# Minibinder design against bacterial Hsp70

The target was a bacterial Hsp70 protein.

Target sequence: MNEIIIGIDLGTTNSEVAVVQDAHPVLIKNQDSVILPSYVGVDENGGLLVGEAARNQYAVYPERTVKSIKRLMGSGEQVEMAGKKYSPQEISAIILKSLKEIAEKQLKQKVAKAVITVPAYFSDVQRQATREAGEIAGLEVVKMINEPLLPLWPTKGMPMWARPLWSMTLAAAPLMSL

Starting binder sequence: RSVNDILSSFFERNPERREFLRKAVKEDYDAYAFAVYLARQALRYKDAGFSEEEIEALLGLIFDRFIEAYRASR

Predicted structure:
């Protein structure tokens, strides 16, 4: 049986999920978007909100909503959502489970394995909290990959004078242990 | 065009790179992780306002660096 592995970027503001299909990577859509806002909330009926619906609720009912949980990973702090306390890994697991289910819906099969991108500066404690969030979400994190600390290109096109900036981009690729 | 269309077009225009990735991802989680990284970089470049031509050029340079590192590790 071929095992599906999804790739997840659990971002501070937005999260994404991708797979390799037909020998190239594809970002998985949720409706019309390839991103899922990194927001979790509880609606007025006690139902769980993840993503854009939670972000929309945050503007009106911030006490029922959590944003930017990545900033608290590994901190030992808890967050309150609708009068209940959660660890950062529990909130992150809700986001990861949503991305897993979005991927399963498009792939029409169960997914149990992921590679997750983390900041290169994440400590061992923060990396362990991320792996724990994966486990709570039902994902085995088979590899954690460092985000490159690359600046965005300030110019359009790729002229010869931009090669020093390109060298910074290429230097980040080896940080993926390849 | 969407990020996924750009990614698809990049690999269609580069069948040797596509074949390299096909083999590598079956054998190595690091190659799978690189594939995901490439898609994320394409998304970030598009969100930053780079043209499709700029994105495809950047993806090509990133991919060729990956090939070089992957071969050196074997």
């Amino acid at each position: 049986m071929n095992e599906i592995i999804i790739g997840i970027d659990l971002g501070t503001t937005n999260s994404e999920v991708a797979v390799v299909q037909d020998a190239h990577p594809v970002l998985i859509k949720n409706q019309d978007s390839v991103i899922l806002p990194s927001y979790v909330g509880v609606d007025e009926n006690g139902g769980l909100l993840v993503g854009e619906a939670a972000r929309n609720q945050y503007a009106v009912y911030p006490e029922r909503t959590v944003k930017s949980i990545k900033r608290l990973m590994g901190s030992g702090e808890q967050v309150e959502m609708a009068g209940k306390k959660y660890s950062p890994q529990e909130i992150s697991a809700i986001i990861l489970k949503s991305l897993k289910e979005i991927a399963e819906k498009q792939l029409k099969q169960k997914v149990a394995k992921a590679v997750i991108t983390v900041p290169a500066y994440f400590s061992d404690v923060q990396r362990q909290a991320t792996r724990e969030a994966g486990e709570i979400a039902g994902l085995e994190v088979v590899k954690m990959i460092n985000e490159p600390l690359l600046p965005l290109w300030p110019t359009k096109g790729m002229p010869m004078w931009a090669r020093p900036l390109w060298s910074m981009t290429l230097a980040a690729a080896p940080l993926m242990s390849l | 065009r969407s990020v996924n269309d750009i990614l698809s077009s990049f690999f269609e225009r580069n069948p040797e790179r596509r074949e390299f990735l096909r083999k590598a991802v079956k054998e190595d989680y690091d190659a799978y992780a690189f594939a995901v990284y490439l898609a994320r970089q394409a998304l970030r470049y598009k969100d930053a306002g780079f043209s499709e031509e700029e994105i495809e050029a950047l993806l090509g340079l990133i991919f060729d660096r990956f090939i070089e590192a992957y071969r050196a590790s074997r």

All structures and effects described here were computed, and none was measured by experiment.

## 1. Ile62Glu

Ile62Glu was predicted to strengthen binding to the target. In the binder's fourth helix, Ile62 had rested against the target's Trp166, whereas the glutamate found no steady partner. The binder shifted, and its Arg44 formed a salt bridge with the target's Glu147. The benefit may have come from this repositioning, since the new side chain's own contacts did not explain it. The variant became the baseline.

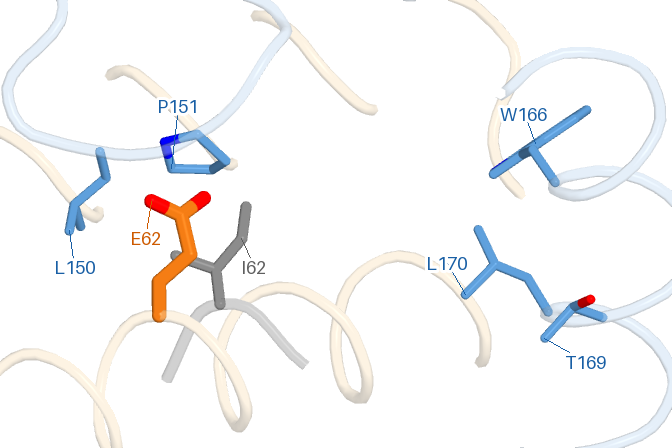
Ile62Glu near the target's Leu150, Pro151 and Trp166, with the old side chain gray, the new one orange and target residues blue. Dashes in these pictures mark polar contacts in a single prediction; the text counts only contacts that most of the models share.

## 2. Ala33Gly

Next to the baseline, the Ala33Gly variant was modelled to bind about equally well. Ala33, in the binder's third helix, had packed against the target's Ile145, while glycine only grazed Ile145 and Val115. As the binder moved, Arg44 lost its salt bridge, but Tyr29 and Val36 gained contacts with the target's Lys143 and Ala18, perhaps offsetting the missing methyl group. Alanine was retained.

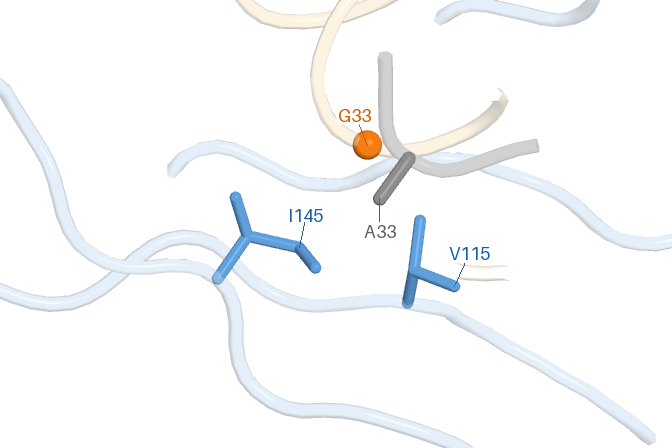
Ala33Gly beside the target's Val115 and Ile145.

## 3. Ala35Tyr

The binder bearing Ala35Tyr was predicted to engage the target far less tightly than the baseline did. Ala35, in the third helix, had sat against the target's Pro25. Tyrosine also reached Val20, Ala23 and His24 and hydrogen-bonded to the Ala23 backbone, while the binder's Arg44 lost its salt bridge. The added contacts did not pay off, probably because the ring crowded a space suited to a methyl group. The substitution was dropped.

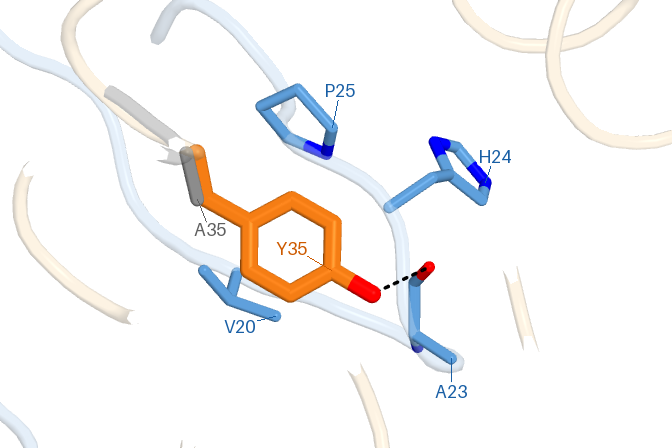
Ala35Tyr among the target's Val20, Ala23, His24 and Pro25.

## 4. Tyr45Trp

Modelling Tyr45Trp suggested essentially unchanged binding. Neither aromatic side chain at this third-helix position held a steady contact with the target, so the larger ring apparently had little to offer. In the shifted complex, the binder's Tyr32 met the target's Val19, while Arg40 stopped packing against Glu147 and Arg44 lost its salt bridge to it. Tyrosine stayed.

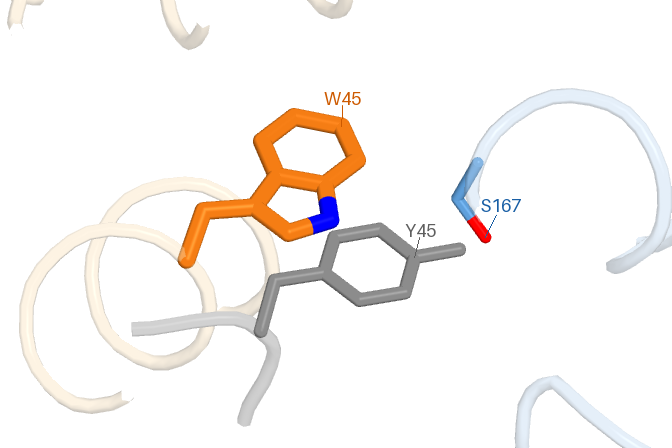
Tyr45Trp shown with the target's Ser167.

## 5. Leu7Phe

Leu7Phe greatly weakened predicted binding. Both side chains lay against the target's Pro25 from the binder's first helix, but with phenylalanine the binder moved. Its Leu43 came away from the target's Leu27, and the Arg44 salt bridge broke. The rigid ring probably fitted less well than leucine and disturbed the packing nearby. Leucine was kept.

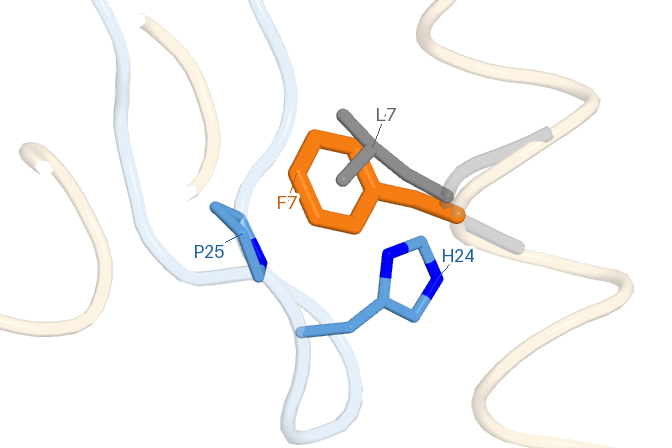
Leu7Phe beside the target's His24 and Pro25, with the old binder laid onto the new pose.

## 6. Leu21Ile

Compared with the baseline, the Leu21Ile variant was predicted to bind better. In the second helix, Leu21 had only brushed the target's Ala23, His24 and Pro25, whereas isoleucine settled against Ala23. The binder shifted, and its Val36 gained packing with the target's Ala18 and Val19. Because the two side chains are isomers, the gain probably reflected shape, with branching nearer the backbone suiting this loop. The Arg44 salt bridge to Glu147 was lost here too, so it was evidently dispensable. This variant became the baseline.

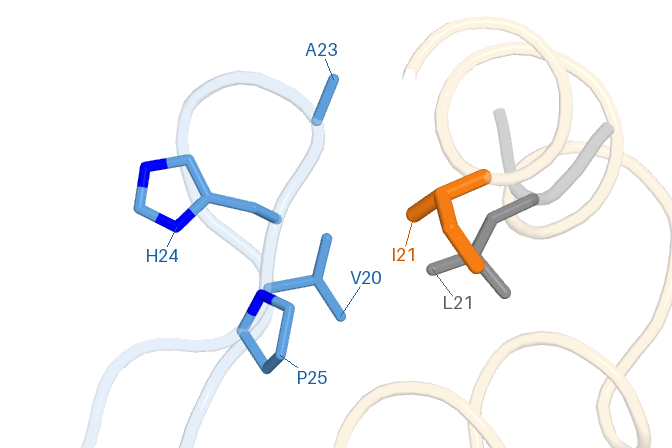
Leu21Ile near the target's Val20, Ala23, His24 and Pro25.

## 7. Leu61Ile

With Leu61Ile, the modelled binder engaged the target about as tightly as the baseline did. Leu61, in the fourth helix, had no steady contact in the baseline, and isoleucine reached the target's Trp166. Meanwhile, the binder's Lys26 lost a backbone hydrogen bond to the target's Met1, and Tyr29 stopped packing against that residue. These changes may have cancelled out, or each may have mattered little. The substitution was not kept.

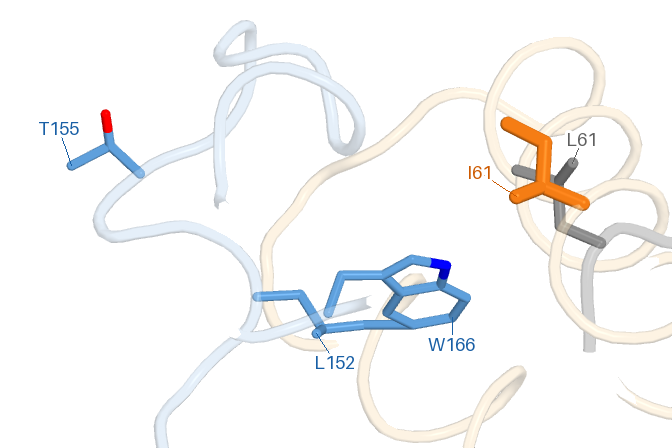
Leu61Ile with the target's Leu152, Thr155 and Trp166.

## 8. Ile21Met

The calculations for Ile21Met suggested poorer binding. Methionine still lay against the target's Ala23, but the binder moved, giving up its contacts with Met1 and the packing of Val36 against the target's Val19. Its Tyr45 and Ala48 reached the target's Trp153 without making up the difference. Both leucine and the flexible methionine had now fared worse than isoleucine, pointing to a preference for its compact, β-branched shape. Isoleucine remained.

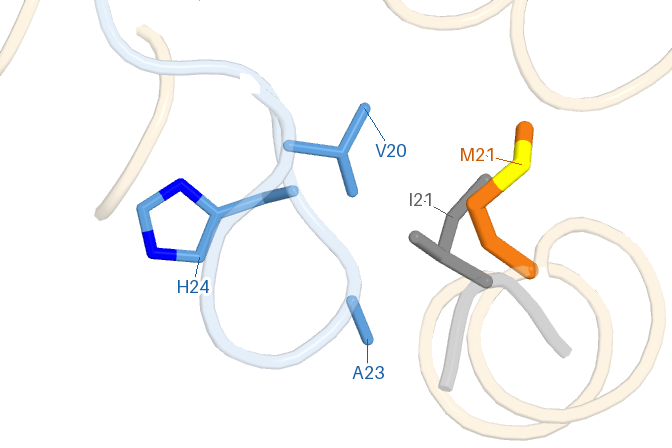
Ile21Met beside the target's Val20, Ala23 and His24.

## 9. Asp28Glu

Asp28Glu left predicted binding about where it was. Asp28, in the loop before the binder's third helix, had made only glancing contact with the target's Met1, and glutamate made none that lasted. The binder's Tyr32 gained packing against the target's Val19. Lengthening a side chain at the rim while keeping its charge seemed to matter little, and aspartate was retained.

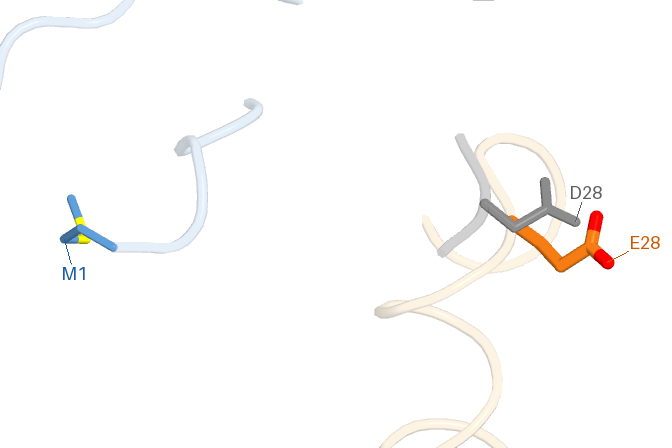
Asp28Glu near the target's Met1.

## 10. Ala35Lys

Next to the baseline, the Ala35Lys variant was computed to bind far worse. Alanine had lightly touched the target's Val20 and Pro25, and lysine pressed against both. The binder shifted, gaining contacts with the target's Val115 and Val34 but losing Ile21's packing against Ala23 and the hydrogen bonds to Met1 and Lys113. A charge beside nonpolar residues may have added to the cost, but bulk was the likelier explanation for both lysine and tyrosine. Alanine stayed.

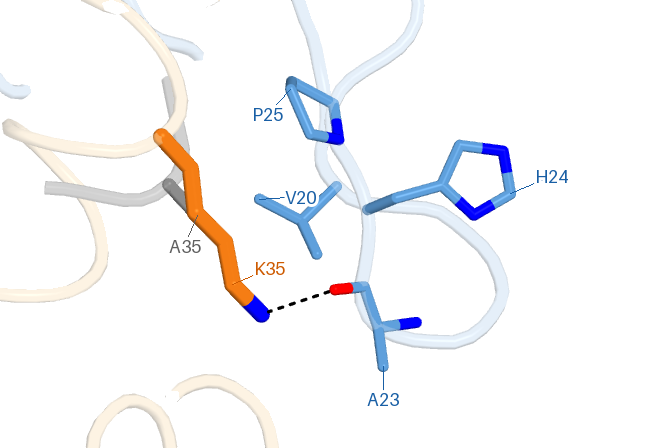
Ala35Lys among the target's Val20, Ala23, His24 and Pro25.

## 11. Ala48Arg

The binder bearing Ala48Arg was expected to hold the target about as tightly as the baseline did. Ala48, in the third helix, had no steady contact, and even the long arginine only skimmed the target's Pro151, forming no salt bridge. The binder shifted and lost its contacts with Met1. The position appeared too peripheral to contribute much, and the substitution was set aside.

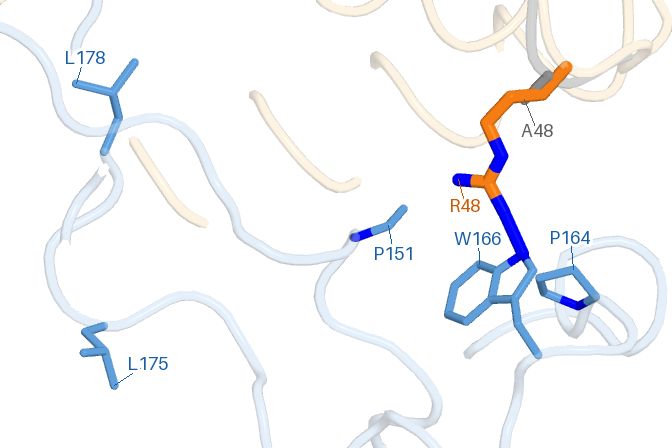
Ala48Arg with the target's Pro151, Pro164 and Trp166.

## 12. Lys26Gly

Modelling Lys26Gly indicated little change in binding. Lys26, in the second helix, had made a backbone-to-backbone hydrogen bond with the target's Met1, and glycine kept no steady contact. That bond had also vanished in earlier trials without a predicted penalty, suggesting that a hold on the target's probably mobile N-terminus was worth little. Lysine was kept.

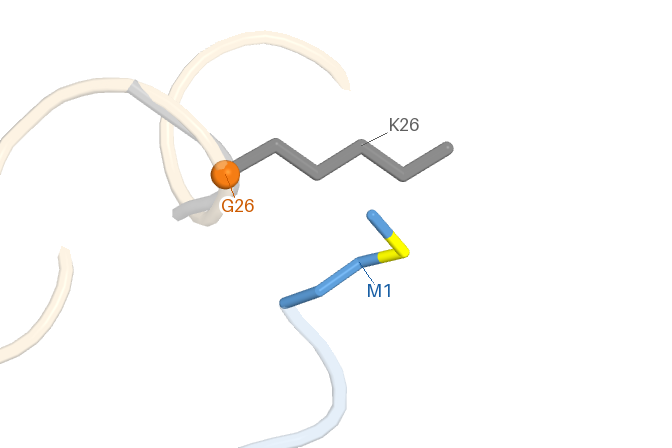
Lys26Gly beside the target's Met1.

## 13. Leu61Arg

Leu61Arg left computed binding essentially unchanged. Like leucine, arginine had no lasting contact with the target from this fourth-helix position. The binder shifted, losing its Met1 contacts while its Leu43 reached the target's Val34. Leucine, isoleucine and arginine all performed similarly, so the position seemed to lie outside the important part of the interface. The baseline stood.

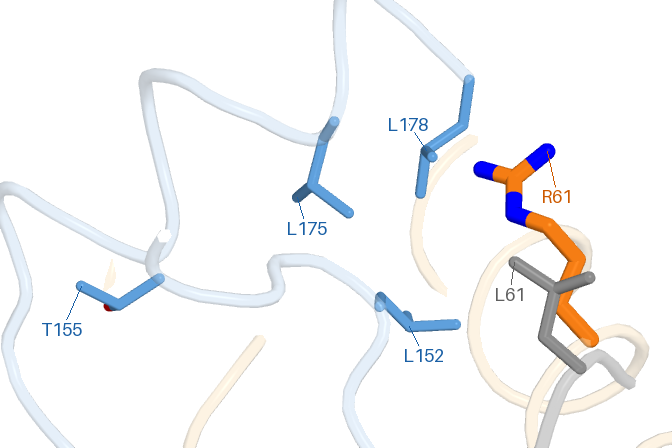
Leu61Arg with the target's Leu152, Thr155, Leu175 and Leu178.

## 14. Tyr37Ile

Compared with the baseline, the Tyr37Ile variant was predicted to bind about equally well. From the third helix, isoleucine covered the target's Ile145 and Pro148, as tyrosine had. The binder shifted, its Val36 traded the target's Ala18 and Val19 for Val115, and its Tyr29 lost the hydrogen bond to Lys113. Nonpolar packing apparently sufficed here, without an aromatic ring or hydroxyl. With no gain from the change, tyrosine remained.

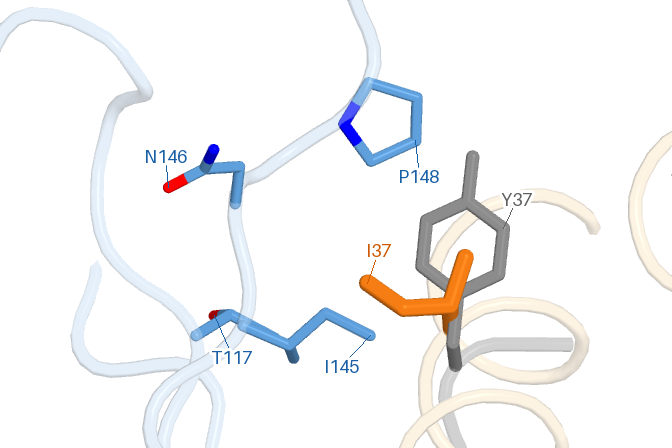
Tyr37Ile near the target's Thr117, Ile145, Asn146 and Pro148.

## 15. Asp30Gln

With Asp30Gln, the binder was predicted to engage the target less tightly than the baseline did. Asp30, in the third helix, had formed a salt bridge with the target's Lys143, which the neutral glutamine barely reached. The binder also lost contacts with the target's Lys113 and Thr117, and new packing against Val34, Trp161 and Leu165 did not compensate. Loss of the charge pair was the most likely cause. Aspartate was retained.

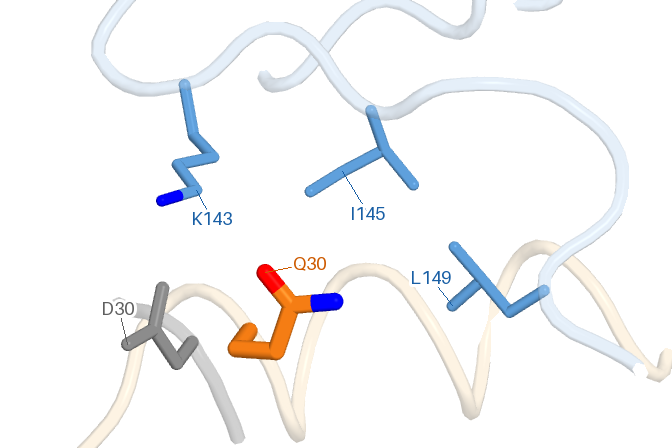
Asp30Gln beside the target's Lys143, Ile145 and Leu149.

## 16. Phe11Trp

The calculations for Phe11Trp suggested much poorer binding. Like phenylalanine, tryptophan lay against the target's His24 and Pro25 from the first helix. However, the binder moved, and its Arg18 and Ile21 both came off the target's Ala23. The Met1 hydrogen bond also broke, though Ala35 and Leu43 gained some packing. The larger indole probably pushed the second helix away from this target loop, and the substitution was dropped.

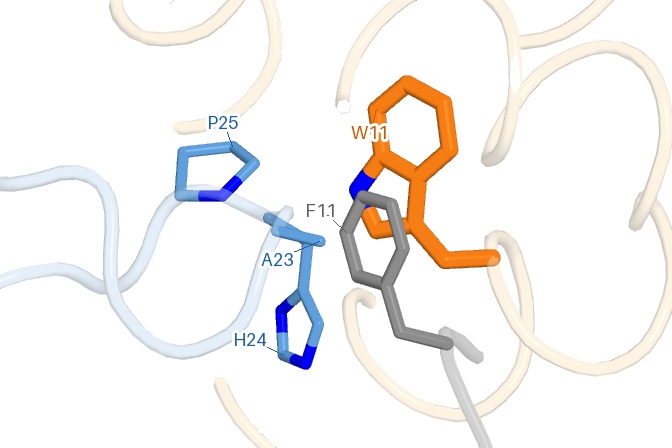
Phe11Trp near the target's Ala23, His24 and Pro25.

## The final design

The best design was the one from trial 6, carrying Ile62Glu and Leu21Ile. It was predicted to bind far better than the starting binder, and its interface was modelled with confidence. In this complex, Glu62 lay against the target's Leu152, and Arg44 paired with the target's Asp9.

Final binder sequence: RSVNDILSSFFERNPERREFIRKAVKEDYDAYAFAVYLARQALRYKDAGFSEEEIEALLGLEFDRFIEAYRASR

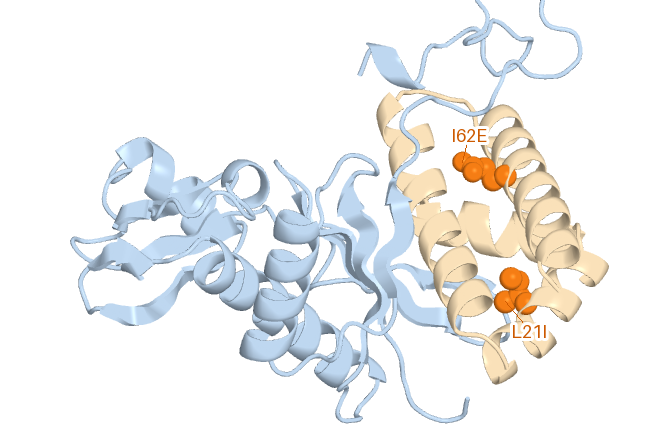
The whole final complex, with the target pale blue, the binder pale orange and the substituted side chains, Ile21 and Glu62, as orange spheres.

## What the predictions favored

The predictions favored a close nonpolar fit around the target's Val20, Ala23, His24 and Pro25. On the binder, that meant leucine at position 7, phenylalanine at 11, isoleucine at 21 and alanine at 35. They also favored a negative charge at position 30, opposite the target's Lys143. Position 37 accepted either tyrosine or isoleucine over the target's Ile145 and Pro148, and glutamate outperformed isoleucine at 62 for less clear reasons.

Much of the remaining modelled interface came from the binder's third helix. Tyr32 hydrogen-bonded to the backbone of the target's Ile5 and Val20, Arg40 formed salt bridges with Asp9 and Glu147, and Tyr29, Val36, Ala39 and Leu43 supplied packing. These residues were never substituted, so their importance was only inferred. Binder positions 26, 28, 33, 45, 48 and 61 tolerated the changes tried but gained nothing from them.

Above all, the predictions argued against extra bulk at binder positions 7, 11 and 35, where larger side chains sharply weakened modelled binding even when they touched more of the target.